Designing a minibinder against NsrR

The target is the HTH-type transcriptional repressor NsrR from Acetobacteraceae.

Target sequence: MHLNLRTDYAFRVMIHLARHGYTQNRMTVPHIAERHNISHNHLVKIVNDLCHHGLLVGTRGRNGGVSLARSPKDINVGHVIRLMETEGEVMTGCAPLQGRPCILADACRLRHLTREATDAFMVILNSMSLQDLLS

Starting binder sequence: MIEKMKRLFEERGLSLEDLIDALAIFLYWFGKDNPEFKKYLAKLAEEDEELFERAYRLAEEFEEEEEAAQ

Predicted starting complex, target first:
């Protein structure tokens, strides 16, 4: 099972900007899409969502530059995950992911531990910043 | 960071096995194909290699179950 595609792309974009954000050619949507093998249309949607939530700041148009709206130390990992996973694609529970049957339905231990373990681990993720991922 | 995770789980009355399960779910969900999380997880695993080996084994079981269901 993979990350929700939105969550995966969101972290790739933000980590890229945190590492390379002072280089103009590395801050454009087309460059980031090419570097990370993301379709331009998908990345525009991800960037727009991140701007809407105050995580990125964009310049005019879909081909404009983007930058982090906050220092990596001030971007909460758990917050990003919750934003990107809010459309019922949260890993907890047996809801189908991306239209597939829930493959964890028969794992009673996993189903119980998924709820409890995810809640505990989300506390850890809520204490982490984007800066922690750069190390 | 692993010691912080262990303390948090202990404070909540959760066991080391619960932490292994949480790490396995995290590896299963985040770590397989995301290069940025893979780098972070590799550095985290250096803090407690035995713990992560157990979590990796469990995450592989989740992957096998997903593949069998397809």
């Amino acid at each position: 099972m993979h990350l929700n595609l939105r969550t995966d792309y969101a972290f790739r974009v933000m980590i890229h900007l945190a590492r390379h954000g002072y280089t103009q050619n590395r801050m454009t949507v087309p460059h980031i899409a090419e570097r990370h093998n993301i379709s331009h249309n998908h990345l525009v949607k991800i960037v727009n969502d991140l701007c809407h939530h105050g995580l990125l700041v964009g310049t005019r148009g879909r081909n404009g530059g983007v930058s982090l709206a906050r220092s990596p130390k001030d971007i909460n990992v758990g917050h990003v995950i919750r934003l990107m996973e809010t459309e019922g694609e949260v890993m907890t529970g047996c809801a189908p992911l991306q239209g597939r049957p829930c493959i964890l339905a028969d794992a009673c231990r996993l189903r119980h531990l998924t709820r409890e373990a995810t809640d505990a681990f989300m506390v850890i993720l809520n204490s982490m910043s984007l800066q922690d991922l750069l190390s | 960071m692993i010691e912080k995770m262990k303390r948090l789980f202990e404070e909540r009355g959760l066991s080391l096995e619960d932490l292994i399960d949480a790490l396995a779910i995290f590896l299963y969900w985040f770590g397989k194909d995301n290069p940025e999380f893979k780098k972070y997880l590799a550095k985290l695993a250096e803090e407690d290699e035995e713990l992560f080996e157990r979590a990796y084994r469990l995450a592989e079981e989740f992957e096998e179950e997903e593949e069998a269901a397809q």

All structures here, and the direction of every change in binding, are computed predictions that no measurement has confirmed.

The first candidate gives the binder isoleucine in place of Leu8, arginine in place of Lys43 and glutamate in place of Leu58. By the score it is about level with the starting design, which remains the baseline. Position 8 still rests on target Val123, and position 58 has no steady partner either way. Arg43 keeps the hydrogen bond to the target backbone at Ser135 and adds one at Asp132, without evident benefit.

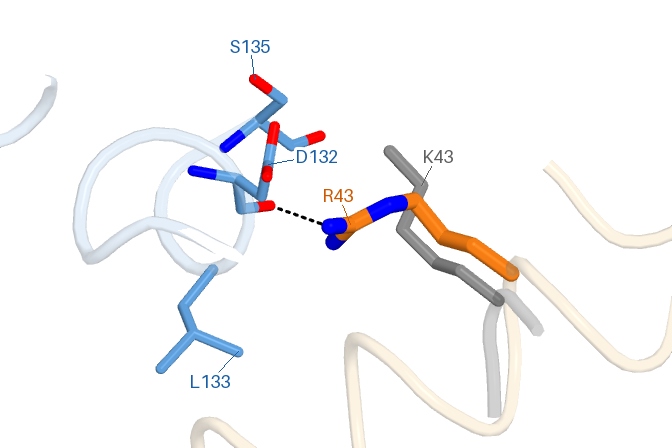
Arginine (orange) in place of binder Lys43 (gray), with target Asp132, Leu133 and Ser135 (blue). Here and below, any dashes link polar atoms that lie close in one sampled model; only those that persist from model to model count as bonds in the text.

Next comes isoleucine in place of Phe9, in the binder's first helix. This candidate is superior by the score and becomes the baseline. Phenylalanine touches target Ala120 and Ile124, while isoleucine keeps Ala120. Binder Leu8 loosens from target Val123, but binder Leu14, Asp18 and Leu19 now reach target Asp119, Glu116 and Ile124, respectively. The smaller side chain may let its neighbours settle closer.

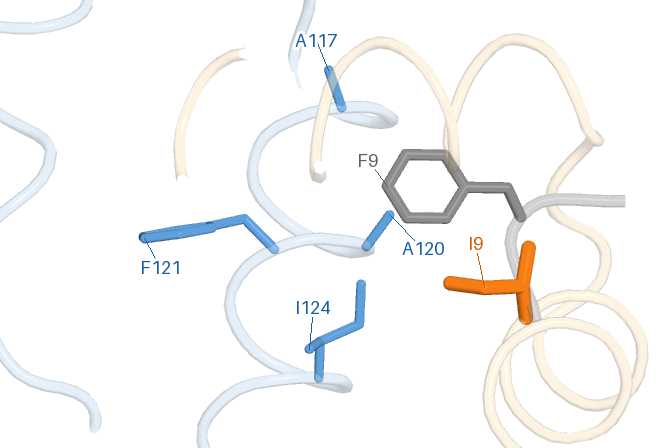
Isoleucine in place of binder Phe9, with target Ala120 and Ile124.

With histidine in place of Tyr40, glycine in place of Glu65 and aspartate in place of Glu66, the binder is far inferior by the score. In the third helix, His40 gains a hydrogen bond to the target backbone but loses target Met128. In the fourth, Gly65 gives up a hydrogen bond to target His112, while Asp66 forms a salt bridge with target Arg109. Lost packing or glycine's flexibility could outweigh the polar gains, but the effects cannot be separated.

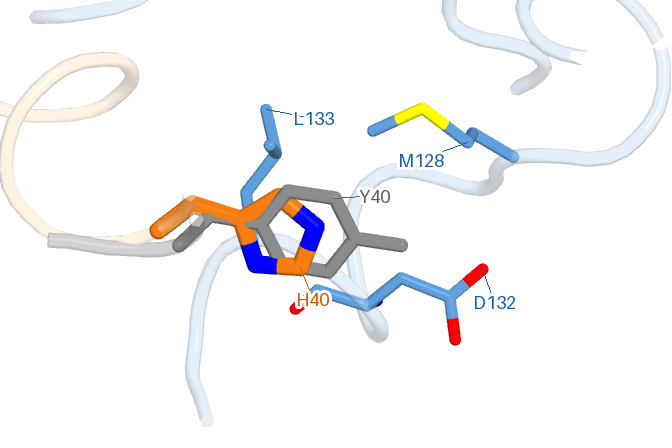
Histidine in place of binder Tyr40, with target Met128, Asp132 and Leu133.

Tryptophan in place of Leu19, in the second helix, is greatly inferior by the score. Leucine lies against target Ile124, whereas the variant cannot be placed reliably on the target. The bulky ring may not fit.

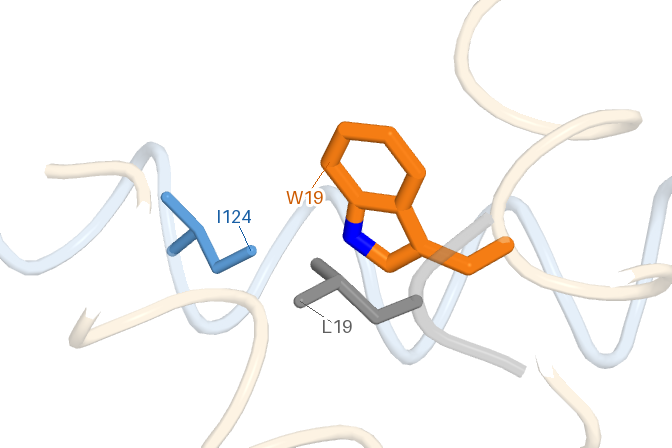
Tryptophan in place of binder Leu19, with target Ile124.

A candidate with methionine in place of Leu8 and phenylalanine in place of Tyr28 is inferior by the score. Met8 sits more fully against target Val123 and Ser127, and position 28 trades target Leu110 for Met1. Nearby, binder Trp29 loses target Leu104 and binder Lys32 loses target His2, which may cost more than Met8 adds.

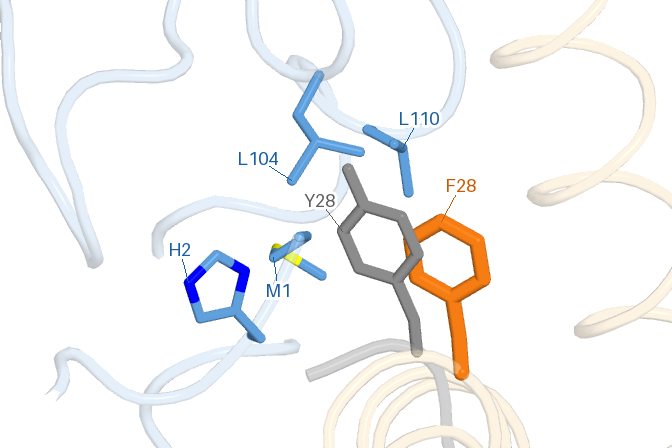
Phenylalanine in place of binder Tyr28, with target Met1 and Leu110.

The second helix then takes methionine in place of Phe26 and leucine in place of Phe30. By the score the pair is superior, and both swaps join the baseline. Both positions give up target Leu125, but Met26 keeps target Phe121, Ile124 and Met128, and Leu30 keeps target Leu3, Ile81 and Phe121. Binder Trp29 newly reaches target Ile81 and Glu85. Slimmer hydrophobic side chains plausibly make room for it, though neither swap can be credited alone.

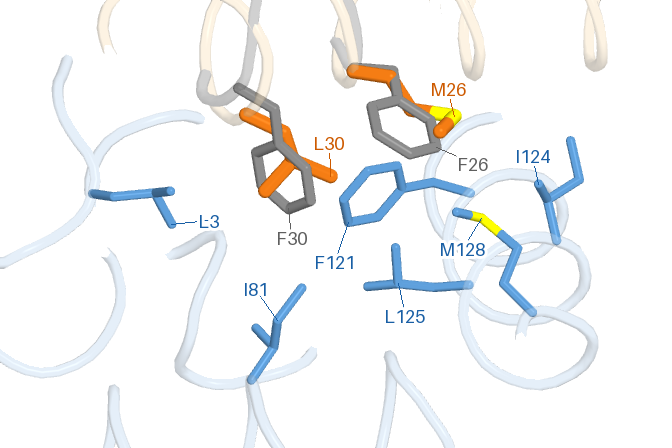
Methionine in place of binder Phe26 and leucine in place of Phe30, with target Leu3, Ile81, Phe121 and Ile124.

Leucine in place of Asp18, together with glutamate in place of Leu30, is far inferior by the score. In the baseline, Asp18 touches target Glu116 and Leu30 covers target Leu3, Ile81 and Phe121. The variant yields no trustworthy complex. Burying a charge in that oily patch is a likely cause, although the swap at 18 may contribute.

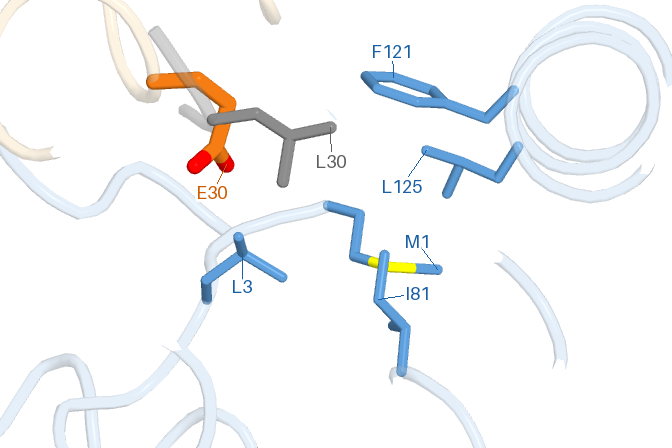
Glutamate in place of binder Leu30, with target Leu3, Ile81 and Phe121.

The loop after the first helix receives valine in place of Leu14. The score marks it as inferior by a wide margin. Leucine spans target Glu116, Asp119 and Ala120, but with valine the binder's placement becomes uncertain. A shorter side chain that branches near the backbone probably lacks the reach.

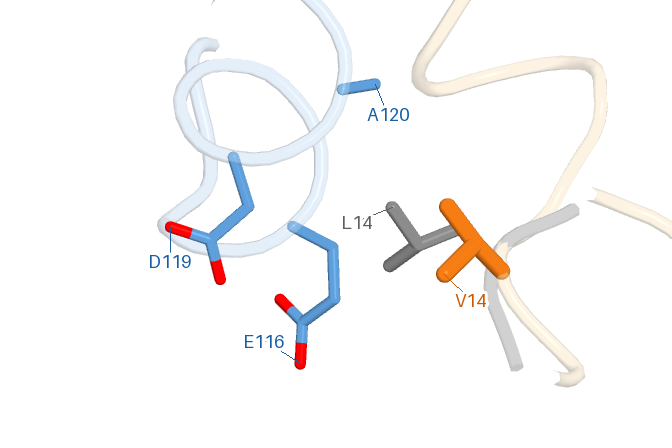
Valine in place of binder Leu14, overlaid on the baseline pose, with target Glu116, Asp119 and Ala120.

Another candidate combines isoleucine in place of Met5, tyrosine in place of Glu36 and arginine in place of Lys43. It is superior by the score, and all three swaps are carried forward. Ile5 keeps target Ile124. In the third helix, Tyr36 gives up a salt bridge with target Arg19 but lies against target Arg12 as well as Ile15, whose carbon surfaces suit a ring. Arg43 hydrogen-bonds to the target backbone at Asp132, while binder Lys39 takes over the bond at Ser135. Which swap drives the gain is unresolved.

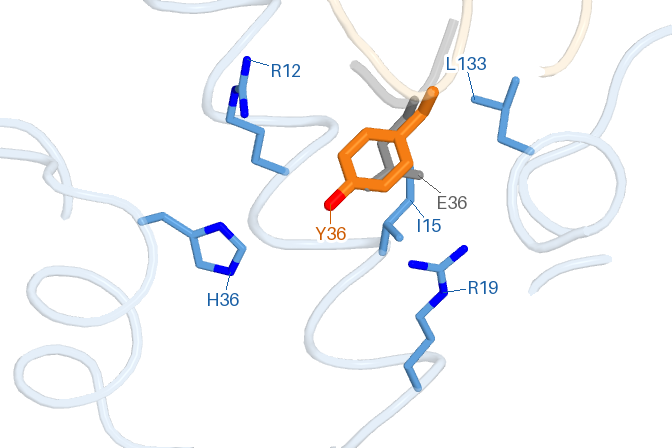
Tyrosine in place of binder Glu36, with target Arg12, Ile15 and Arg19.

Tyrosine in place of Phe37 and histidine in place of Glu61 leave the binder much inferior by the score. Position 37 keeps target Met128 and Leu133 but loses Leu3, Phe11 and Val77, suggesting that this nonpolar pocket resists a hydroxyl. His61 also forfeits a salt bridge with target Arg111, so either swap could be responsible.

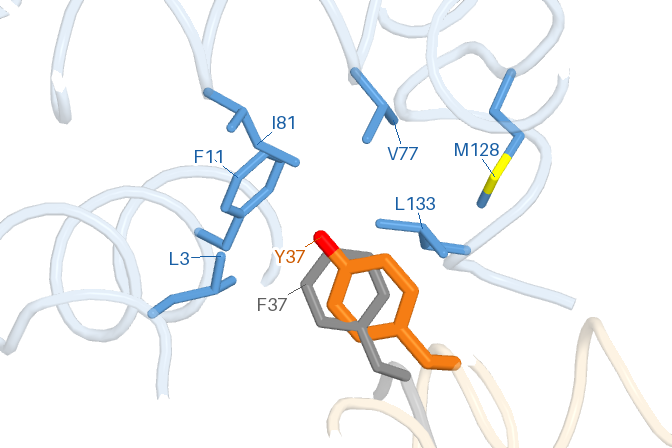
Tyrosine in place of binder Phe37, with target Leu3, Phe11, Val77, Met128 and Leu133.

Threonine in place of Leu14 is inferior by the score. It only grazes target Glu116 and Ala120 and loses Asp119, while contacts rearrange elsewhere. As with valine, short reach is a plausible cause, but the contacts do not establish why threonine costs less.

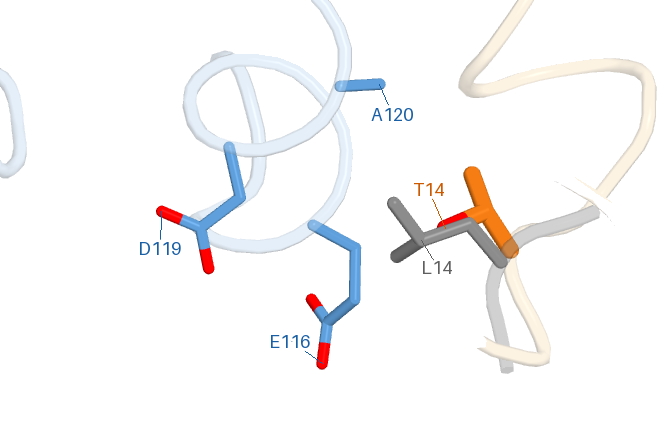
Threonine in place of binder Leu14, with target Glu116, Asp119 and Ala120.

The next candidate has glutamate in place of Leu8, phenylalanine in place of Ile9 and leucine in place of Ile25. By the score it is far inferior. Glu8 touches target Val123 and Phe9 adds target Ile124, but Leu25 loses target Leu104 and Leu113, keeping only Phe121. The binder also shifts on the target, perhaps because of the restored bulk at 9 or the altered branching at 25.

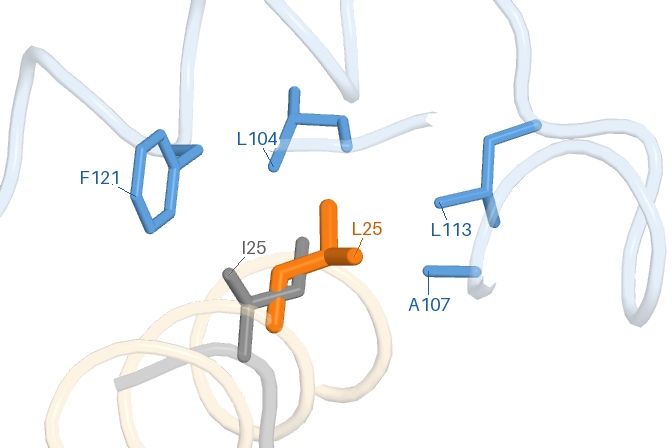
Leucine in place of binder Ile25, with target Leu104, Leu113 and Phe121.

Lysine in place of Ile9, leucine in place of Tyr40 and lysine in place of Glu66 make a candidate that is greatly inferior by the score. Lys9 abandons target Ala120 and Val123, a surface ill suited to charge. Leu40 keeps target Met128 but loses Asp132 and Leu133, and Lys66 loses a hydrogen bond to the target backbone at Met1. Each loss may contribute.

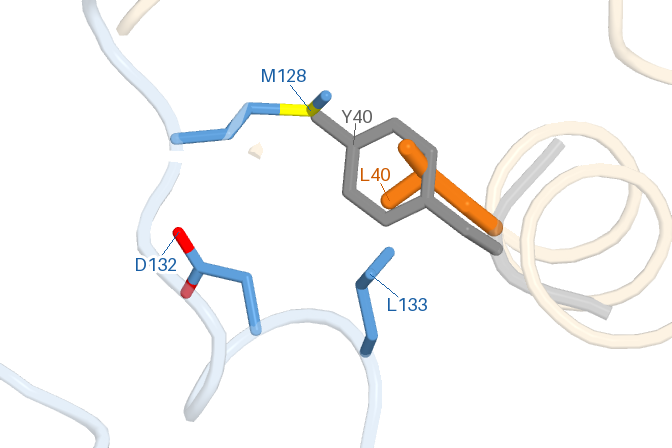
Leucine in place of binder Tyr40, with target Met128, Asp132 and Leu133.

Valine in place of Ile25, tried alone, is far inferior by the score. Although just one carbon smaller, it has no steady hold on target Leu104, Leu113 or Phe121, and binder Trp29 also loses target Leu104. This patch appears to need isoleucine's full length.

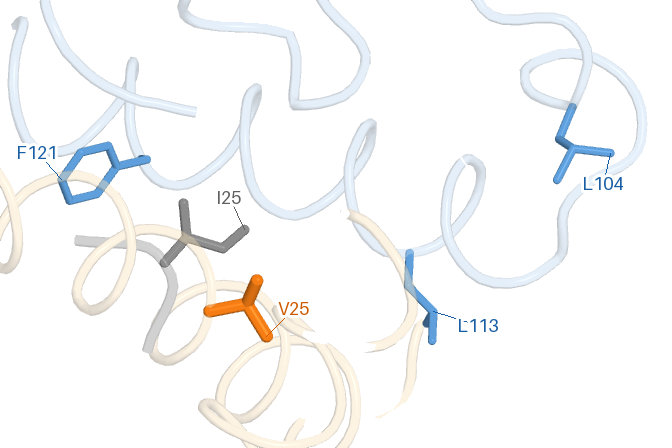
Valine in place of binder Ile25, with target Leu104, Leu113 and Phe121.

At the start of the third helix, glycine in place of Pro35 is inferior by the score, and by a large margin. Proline rests on target Arg12, whereas the variant has no dependable bound arrangement. Flexible glycine may both remove that contact and loosen the turn into the helix.

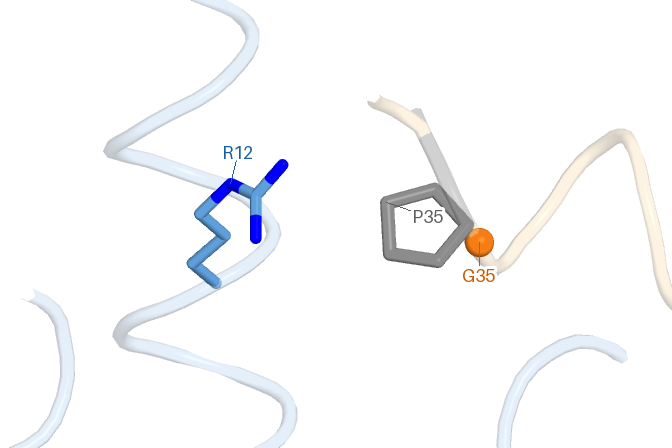
Glycine in place of binder Pro35, overlaid on the baseline pose, with target Arg12.

With alanine in place of Ile9, glutamine in place of Ile25 and glutamine in place of Glu61, the candidate is much inferior by the score. Ala9 merely brushes target Val123, Gln25 keeps only target Phe121, and Gln61 loses the salt bridge with target Arg111. Reduced hydrophobic packing and lost charge pairing could both matter.

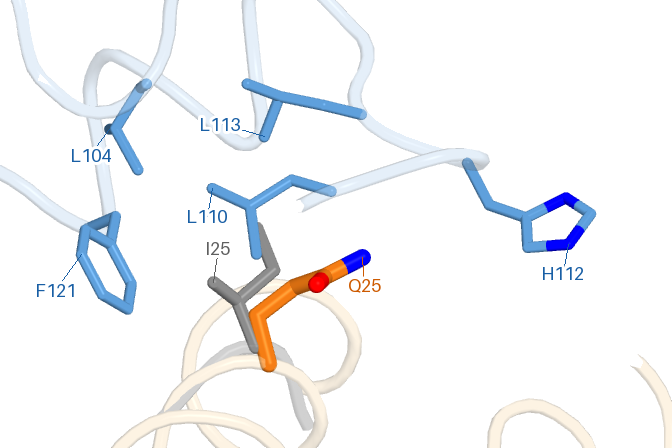
Glutamine in place of binder Ile25, with target Leu104, Leu113 and Phe121.

The best design overall carries Ile5, Ile9, Met26, Leu30, Tyr36 and Arg43. It is far superior to the start by the score, and its interface is predicted with confidence.

Final binder sequence: MIEKIKRLIEERGLSLEDLIDALAIMLYWLGKDNPYFKKYLARLAEEDEELFERAYRLAEEFEEEEEAAQ

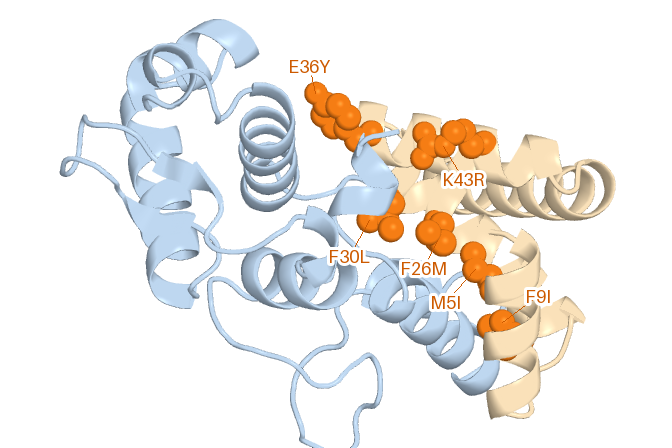
The final complex, with the target pale blue, the binder pale orange and side chains that differ from the start as orange spheres.

Against NsrR, the predictions favor closely fitted hydrophobic side chains. The target helix bearing Ala120, Phe121 and Ile124 takes aliphatic binder residues: isoleucine at 5, 9 and 25, leucine at 14, methionine at 26 and leucine at 30. Single swaps make the clearest case for Leu14 and Ile25, and for Pro35 beside target Arg12. Binder Trp29, never varied, spans target Leu3, Ile81, Leu104 and Phe121.

On evidence from combined swaps, the predictions also favor binder rings at 36, 37 and 40, with phenylalanine at 37 in the pocket around target Phe11, and binder Glu61 opposite target Arg111. In the binder, they argue against shortening 14 or 25, tryptophan at 19 and glycine at 35, and more tentatively against charge at 9 or 30 and a hydroxyl at 37.